Interviewer: The target is the YlbF family regulator from Porcincola intestinalis: MQSDKEVQKYTDALLGAIKDSQAYTDYAEAREEILKYPDRKQKADQFRRENYIARNYSGDEAAGMREKLYRQRQQLRLDPVADRYLNAELVLCRLLKNSALQILNVAELDLSGMDDIL

The starting minibinder is: LSEADLIDSAEMFKIVLKAVKKMNKALKKAKKEGDKDAEKEMIKIAKKAAKEIRKIAKENGGPLDEAGKEAITVLKYHLYFNLRELQQINQ

The two are predicted to dock like this:
């Protein structure tokens, strides 16, 4: 029977493996690079914010906003620093989400009480 | 997965992370100062995040996809953990 101290040891190892991963390294490098160009970073971050805001539109407004976001994304593809930053973030988020979910699911806790709330 | 699907998944994950941070702050405040409204605050935080996630799914024309279900599950875990800790404080 392993102690909580042993669990912490392997948690630290997992965090290290994540930081050594290609996804993490690619994101860290892309972020470091785009920070040299604050206006370009602001445009990339604004695209992400506007992509989220588009969820508040419906019908014809949603179609128009999606077309605008598509054009913005295509313009950002012409900026290799911004394009790298946006893509690397998506890859890293996938890694982090998958890792976190596996940890949370390990004990198969009964969450039925939360179904009524969420 | 298309780029649009990956973007939606990342945004749902970001919504969850933000909600978890808010719940953890509310718990820390309740542990330090007491806060009899902390339970209601945490439920409100989680419900708002769930609503935002479901808006993304509705944009895609239907019920939650796999990424949406995973995001809601993470919210449920964190709400459960924080409510359990509040119950310990209040007992």

Designer: All structures and binding outcomes here are computed predictions, and none has been measured.

Interviewer: The first round changes the binder's glutamate 11 to arginine and leucine 79 to phenylalanine. Does binding go down?

Designer: Yes, predicted binding goes down. Glu11, in the first helix, only grazes target Arg48 and Tyr52, while Leu79, in the third, rests against target Met114, Ile117 and Leu118. The variant has no reliable modelled placement, so charge repulsion at 11 and crowding at 79 are only guesses.

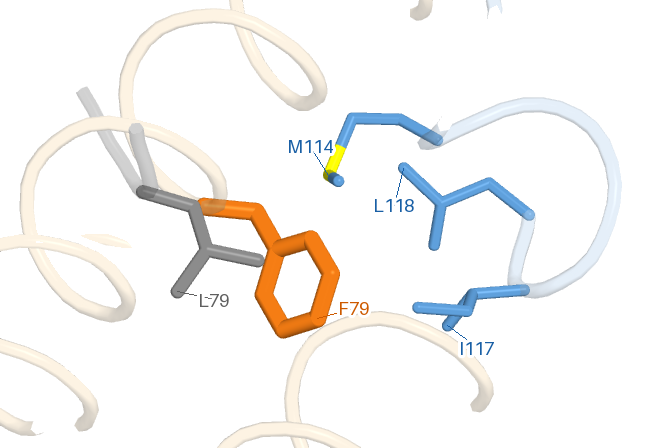
Leucine 79 to phenylalanine near target Met114, Ile117 and Leu118, with the old side chain gray, the new orange and target residues blue. Dashes in these pictures mark polar contacts in a single prediction; only those that persist from model to model count as bonds in the text.

Interviewer: Are phenylalanine 13 to arginine and glutamate 59 to lysine beneficial, detrimental or neutral?

Designer: Detrimental, by prediction. Phe13 lies against target Leu96 and Lys97, and Glu59, in the second helix, against target Arg55. Both replacements bring positive charge toward positive residues, a plausible cause, though the resulting complex is too uncertain to inspect.

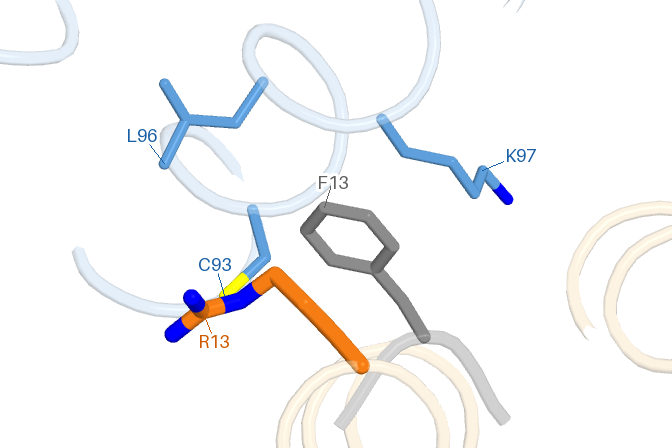
Phenylalanine 13 to arginine, with target Cys93, Leu96 and Lys97.

Interviewer: Could glutamate 70 to tryptophan and leucine 83 to valine cost some grip?

Designer: Yes, the predicted grip loosens. In the third helix, Glu70 forms a salt bridge with target Lys97 and touches Leu101, while Leu83 meets target Met114. Tryptophan cannot keep that bridge and valine has less reach, but no dependable structure emerges to show which matters.

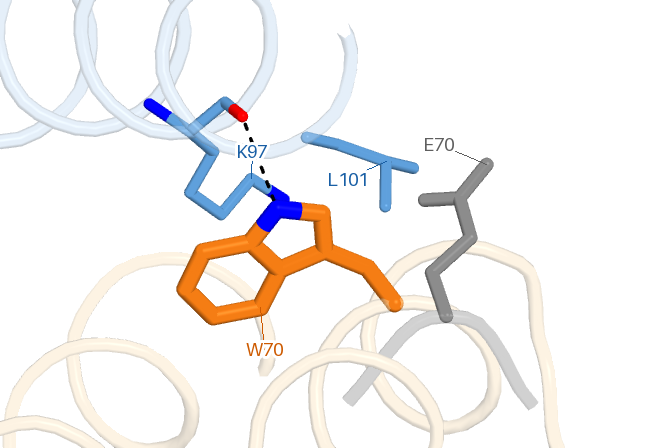
Glutamate 70 to tryptophan, with target Lys97 and Leu101.

Interviewer: How would tyrosine 80 to phenylalanine change engagement?

Designer: Predicted engagement is about unchanged. Either ring sits against target Leu109, Leu111 and Met114, so the hydroxyl seems dispensable. The starting design remains the running best.

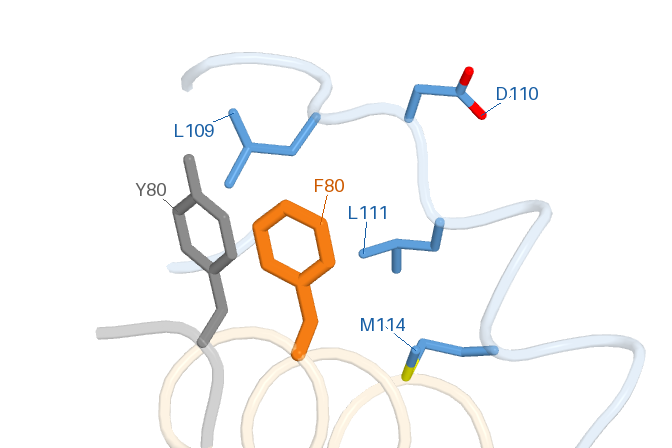
Tyrosine 80 to phenylalanine, with target Leu109, Leu111 and Met114.

Interviewer: With asparagine 60 to leucine and tyrosine 77 to arginine, would the binder lose grip?

Designer: Yes, its modelled grip loosens. Asn60 has no lasting target contact, but Tyr77 nestles among target Leu104, Asn105, Leu109 and Leu111, hydrogen bonding to Asn105 and the Leu104 backbone. Arginine may suit those leucines poorly, though the variant's placement is uncertain and both replacements remain suspects.

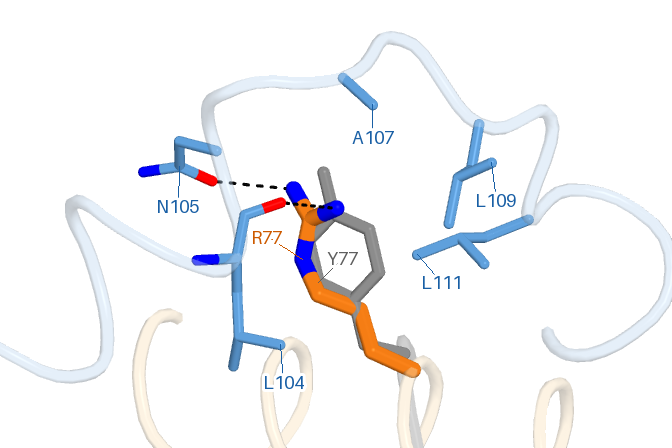
Tyrosine 77 to arginine, with target Leu104, Asn105, Leu109 and Leu111.

Interviewer: Would lysine 76 to arginine and leucine 83 to methionine hurt?

Designer: No, binding is expected to hold steady. Arg76 keeps lysine's salt bridge to target Asp115 and adds a hydrogen bond to the Leu118 backbone, while Met83 meets target Met114 as leucine does. Similar chemistry seems to do the same job, and neither replacement is kept.

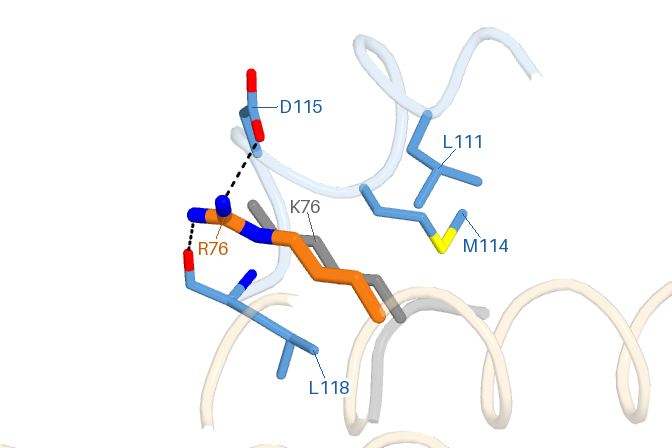
Lysine 76 to arginine, with target Met114, Asp115 and Leu118.

Interviewer: After glutamate 11 to valine and tyrosine 80 to lysine, does binding go down?

Designer: No, predicted binding goes up, and both enter the running best. Val11 settles against target Tyr52 and Arg55, a closer fit than glutamate's. Lys80 gives up the ring's contacts with target Leu109 and Leu111, keeps Met114 and hydrogen bonds to the backbone of Asp110, in a loop. Either could supply the gain.

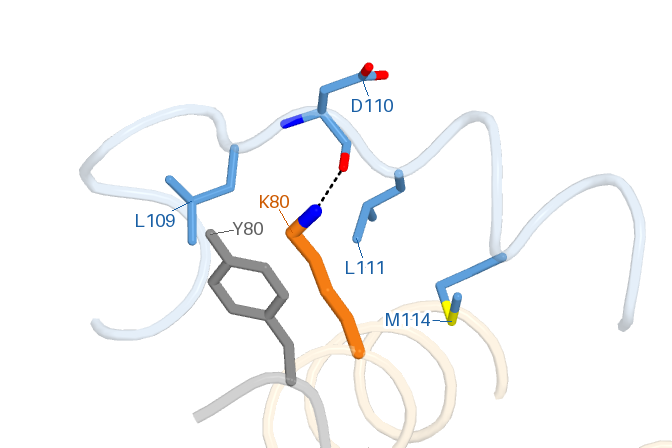
Tyrosine 80 to lysine, with target Leu109, Asp110, Leu111 and Met114.

Interviewer: Which label fits alanine 10 to glutamine: beneficial, detrimental or neutral?

Designer: Beneficial in the predictions, so it is carried forward. From the first helix, Ala10 hardly reaches target Leu90 and Cys93, whereas Gln10 lies against both, probably filling spare room. Elsewhere, binder Glu59 gains a salt bridge to target Arg55.

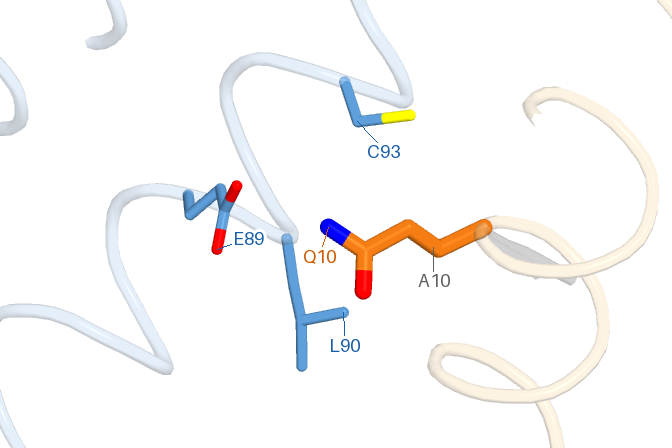
Alanine 10 to glutamine, with target Glu89, Leu90 and Cys93.

Interviewer: Could leucine 6 to glutamate and phenylalanine 13 to tryptophan cost grip?

Designer: Yes, the computed grip loosens, and the pair is dropped. Leu6, in the first helix, rests on target Leu90 and Arg94, while Glu6 offers only a salt bridge to Arg94. Trp13 keeps phenylalanine's contacts with target Cys93 and Lys97 and adds Ala100. The lost hydrophobic contact at 6 may outweigh these additions.

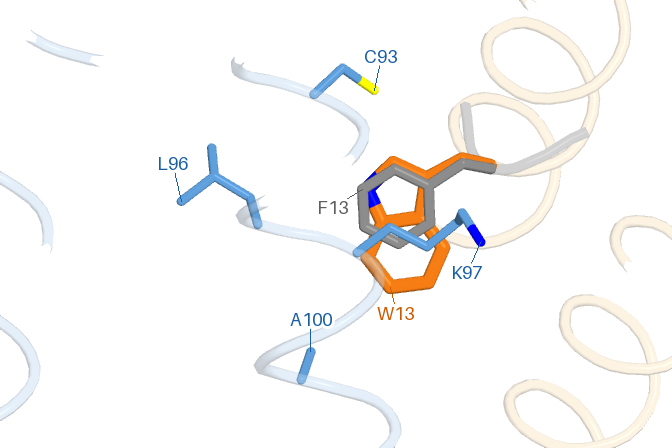
Phenylalanine 13 to tryptophan, with target Cys93, Lys97 and Ala100.

Interviewer: How would phenylalanine 13 to tryptophan with lysine 14 to glutamine change engagement?

Designer: They strengthen predicted engagement and join the running best. Trp13 again reaches target Ala100. Lys14 holds a positive charge near target Arg48, whereas neutral Gln14 leans on target Tyr52. Relieved repulsion and a broader ring could both help. Tryptophan is evidently tolerated, casting more suspicion on Glu6 in the previous round.

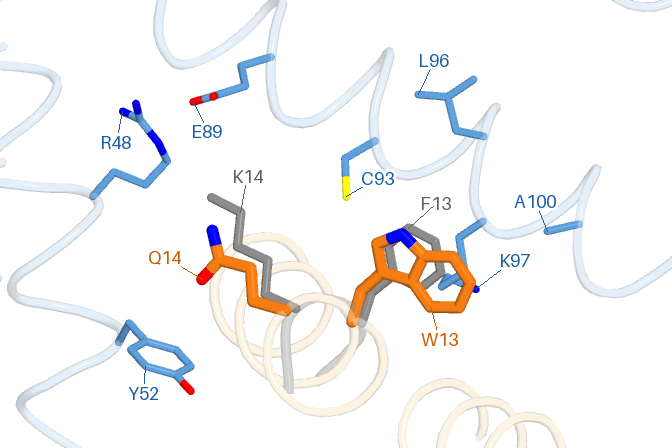
Phenylalanine 13 to tryptophan and lysine 14 to glutamine, with target Arg48, Tyr52, Cys93, Lys97 and Ala100.

Interviewer: If glutamine 14 to alanine were made, would grip be lost?

Designer: No, the predicted grip stays about the same, and Gln14 remains. Alanine still touches target Tyr52, suggesting that any benefit here comes from removing lysine rather than from glutamine's amide.

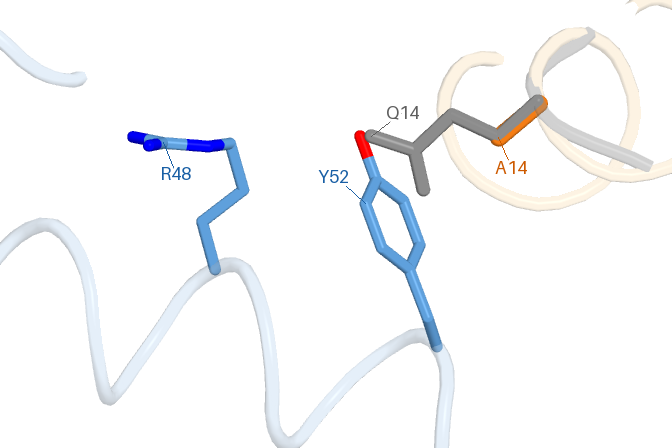
Glutamine 14 to alanine, with target Arg48 and Tyr52.

Interviewer: Would leucine 1 to serine and glutamate 70 to aspartate hurt?

Designer: No, modelled binding holds steady, and neither is adopted. Leu1, at the binder's tip, only brushes target Arg94, so serine has little to lose. Asp70 preserves the bridge to target Lys97 and the contact with Leu101, so either acid seems adequate.

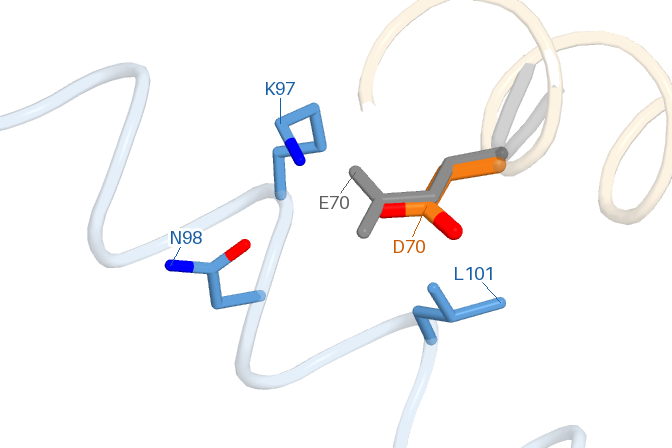
Glutamate 70 to aspartate, with target Lys97 and Leu101.

Interviewer: Does binding go down after glutamine 10 to alanine?

Designer: Yes, predicted binding falls, so Gln10 stays. Alanine scarcely reaches target Leu90 and Cys93, and binder Ile7 also loses target Phe47 and Asn51. The longer side chain may help seat this stretch of helix.

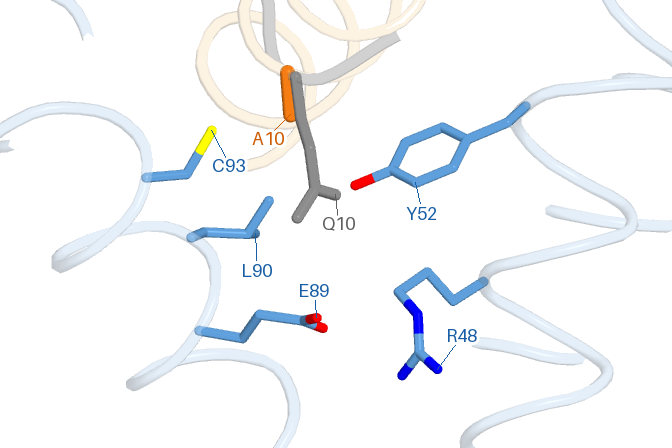
Glutamine 10 to alanine, with target Glu89, Leu90 and Cys93.

Interviewer: Are valine 11 to alanine and leucine 79 to arginine beneficial, detrimental or neutral?

Designer: Strongly detrimental, by prediction. Val11 meets target Asn51 and Tyr52, while alanine merely skims Tyr52. Arg79 hydrogen bonds to the target Met114 backbone but loses Ile117 and brings charge into a hydrophobic patch. Both sites plausibly suffer, in unknown shares.

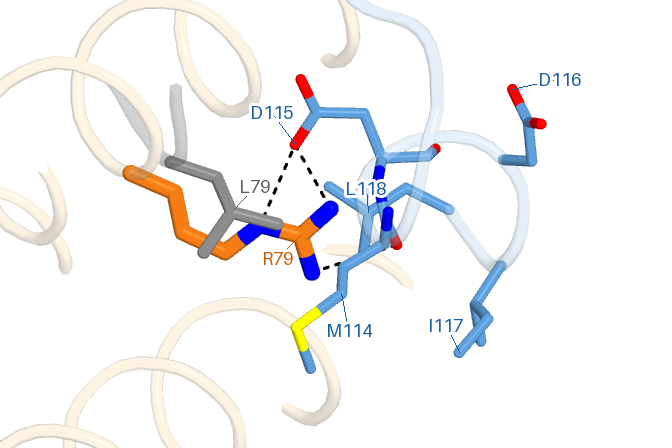
Leucine 79 to arginine, with target Met114, Ile117 and Leu118.

Interviewer: Could glutamine 14 to tyrosine and tyrosine 77 to phenylalanine cost grip?

Designer: Yes, the expected grip loosens. Tyr14 trades target Tyr52 for contact with Arg48 and a hydrogen bond to Glu89. Phe77 stays among the target's leucines but loses the hydrogen bond to Asn105, and binder Phe81 leaves target Leu104. The missing hydroxyl may matter, though Tyr14 could also be responsible.

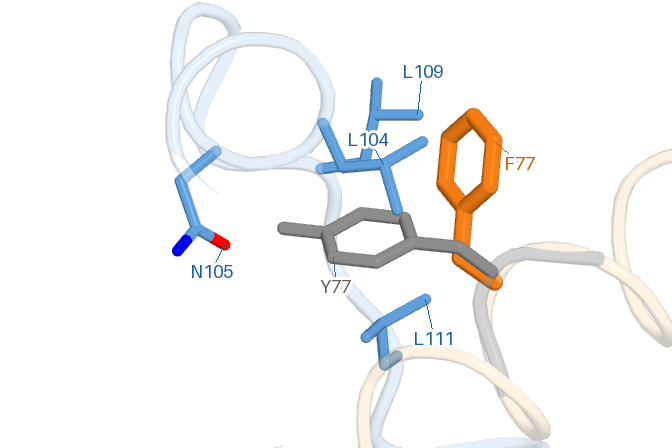
Tyrosine 77 to phenylalanine, with target Leu104, Asn105, Leu109 and Leu111.

Interviewer: How would tyrosine 77 to arginine alone change engagement?

Designer: It greatly weakens predicted engagement, leaving no trustworthy placement. This time the loss belongs to one replacement. Tyr77 combines a ring against target Leu104 and Leu111 with a hydrogen bond to Asn105, and a flexible, charged chain presumably cannot do both jobs.

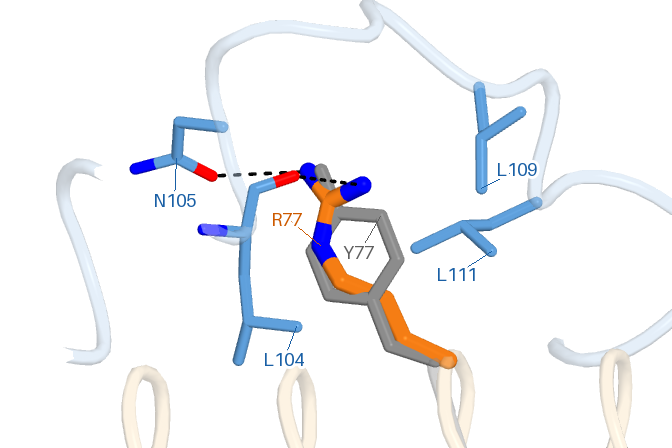
Tyrosine 77 to arginine, with target Leu104, Asn105 and Leu111.

Interviewer: With lysine 55 to arginine and glutamate 59 to asparagine, would grip be lost?

Designer: No, the predicted grip tightens, and both second-helix replacements enter the running best. Binder Arg55 keeps lysine's hydrogen bond to the backbone of target Arg55, loses the one to Tyr57 and touches Asn56. Asn59 gives up salt bridges to target Arg55 and Arg66, but hydrogen bonds to the Tyr57 backbone, touches Ala62 and bonds to Arg66 through its own backbone. Together they may fit this loop region more closely.

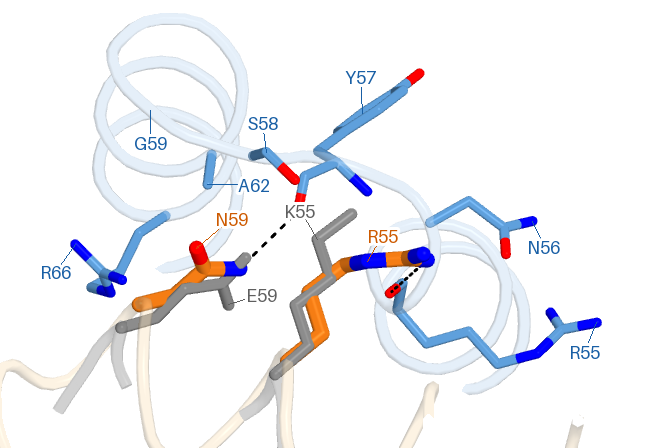
Lysine 55 to arginine and glutamate 59 to asparagine, with target Arg55, Asn56, Tyr57, Ala62 and Arg66.

Interviewer: Would isoleucine 7 to arginine and glutamate 52 to glutamine hurt?

Designer: Yes, they weaken predicted binding. Ile7 fits against target Phe47, Asn51 and Leu90, while Arg7 loses Asn51 and approaches the positive Arg73. In the second helix, Gln52 forfeits glutamate's salt bridge to target Arg55 and just brushes Asn56. Both changes look electrostatically unfavorable.

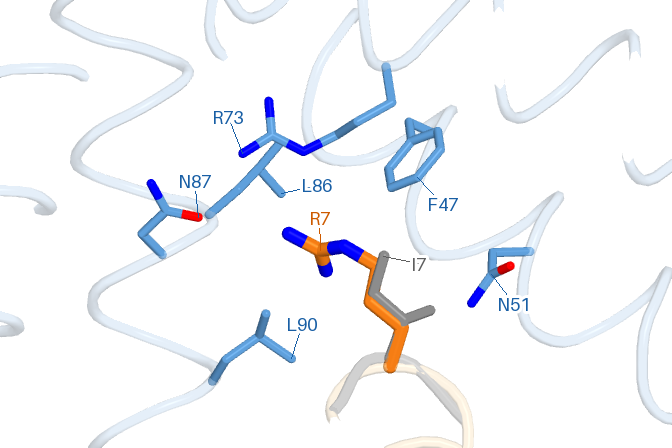
Isoleucine 7 to arginine, with target Phe47, Asn51, Arg73 and Leu90.

Interviewer: After glutamate 52 to glutamine and asparagine 59 to isoleucine, does binding go down?

Designer: Yes, computed binding goes down. Gln52 exchanges its salt bridge for a hydrogen bond to target Asn56. Ile59 touches target Arg66 but loses asparagine's hydrogen bonds and its contact with Ala62. Binder Asp8 gains a bridge to target Arg55, apparently too little compensation.

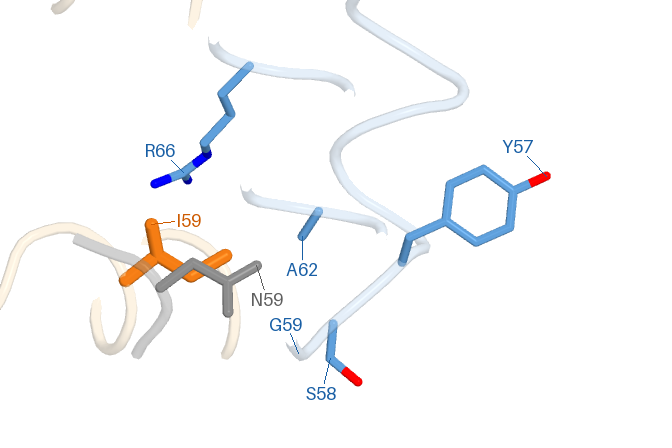
Asparagine 59 to isoleucine, with target Tyr57, Ala62 and Arg66.

Interviewer: Which design is best overall?

Designer: The one carrying Gln10, Val11, Trp13, Gln14, Arg55, Asn59 and Lys80. It has a confidently modelled interface and is predicted to bind far better than the start: LSEADLIDSQVMWQIVLKAVKKMNKALKKAKKEGDKDAEKEMIKIAKKAAKEIRRIAKNNGGPLDEAGKEAITVLKYHLKFNLRELQQINQ

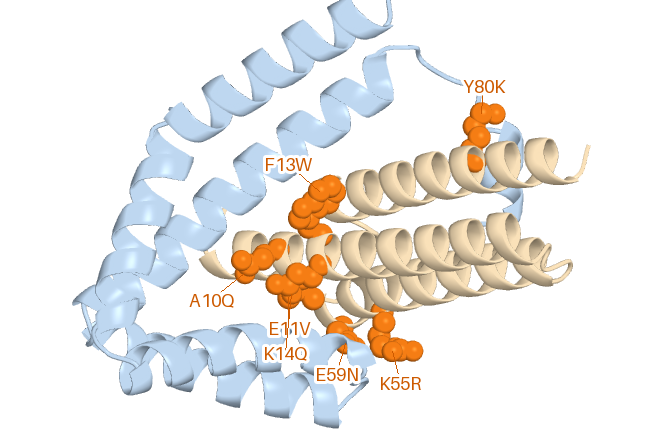
The final complex, with the target pale blue, the binder pale orange and side chains that differ from the start as orange spheres.

Interviewer: What does this target want from a binder?

Designer: On the binder's first helix, the predictions favor hydrophobic side chains at 6, 7 and 11, against target Leu90, Phe47 and Tyr52. They favor glutamine's reach at 10, an aromatic ring at 13 and a modest, neutral residue at 14.

On the second helix, they favor Glu52 facing target Arg55, with binder Arg55 and Asn59 bonding to the target backbone. On the third, they favor an acid at 70 for target Lys97, a base at 76 for target Asp115, Leu79 against the target's hydrophobic tail and, most clearly, Tyr77 beside target Leu104 and Asn105. Position 80 accepts a ring or lysine.

They argue against arginine at 77, alanine at 10, and probably positive charge facing target Arg48, Arg73 or Lys97. Trading hydrophobic contact for a salt bridge or hydrogen bond also looks risky at 6 and 79, though that evidence comes from paired replacements.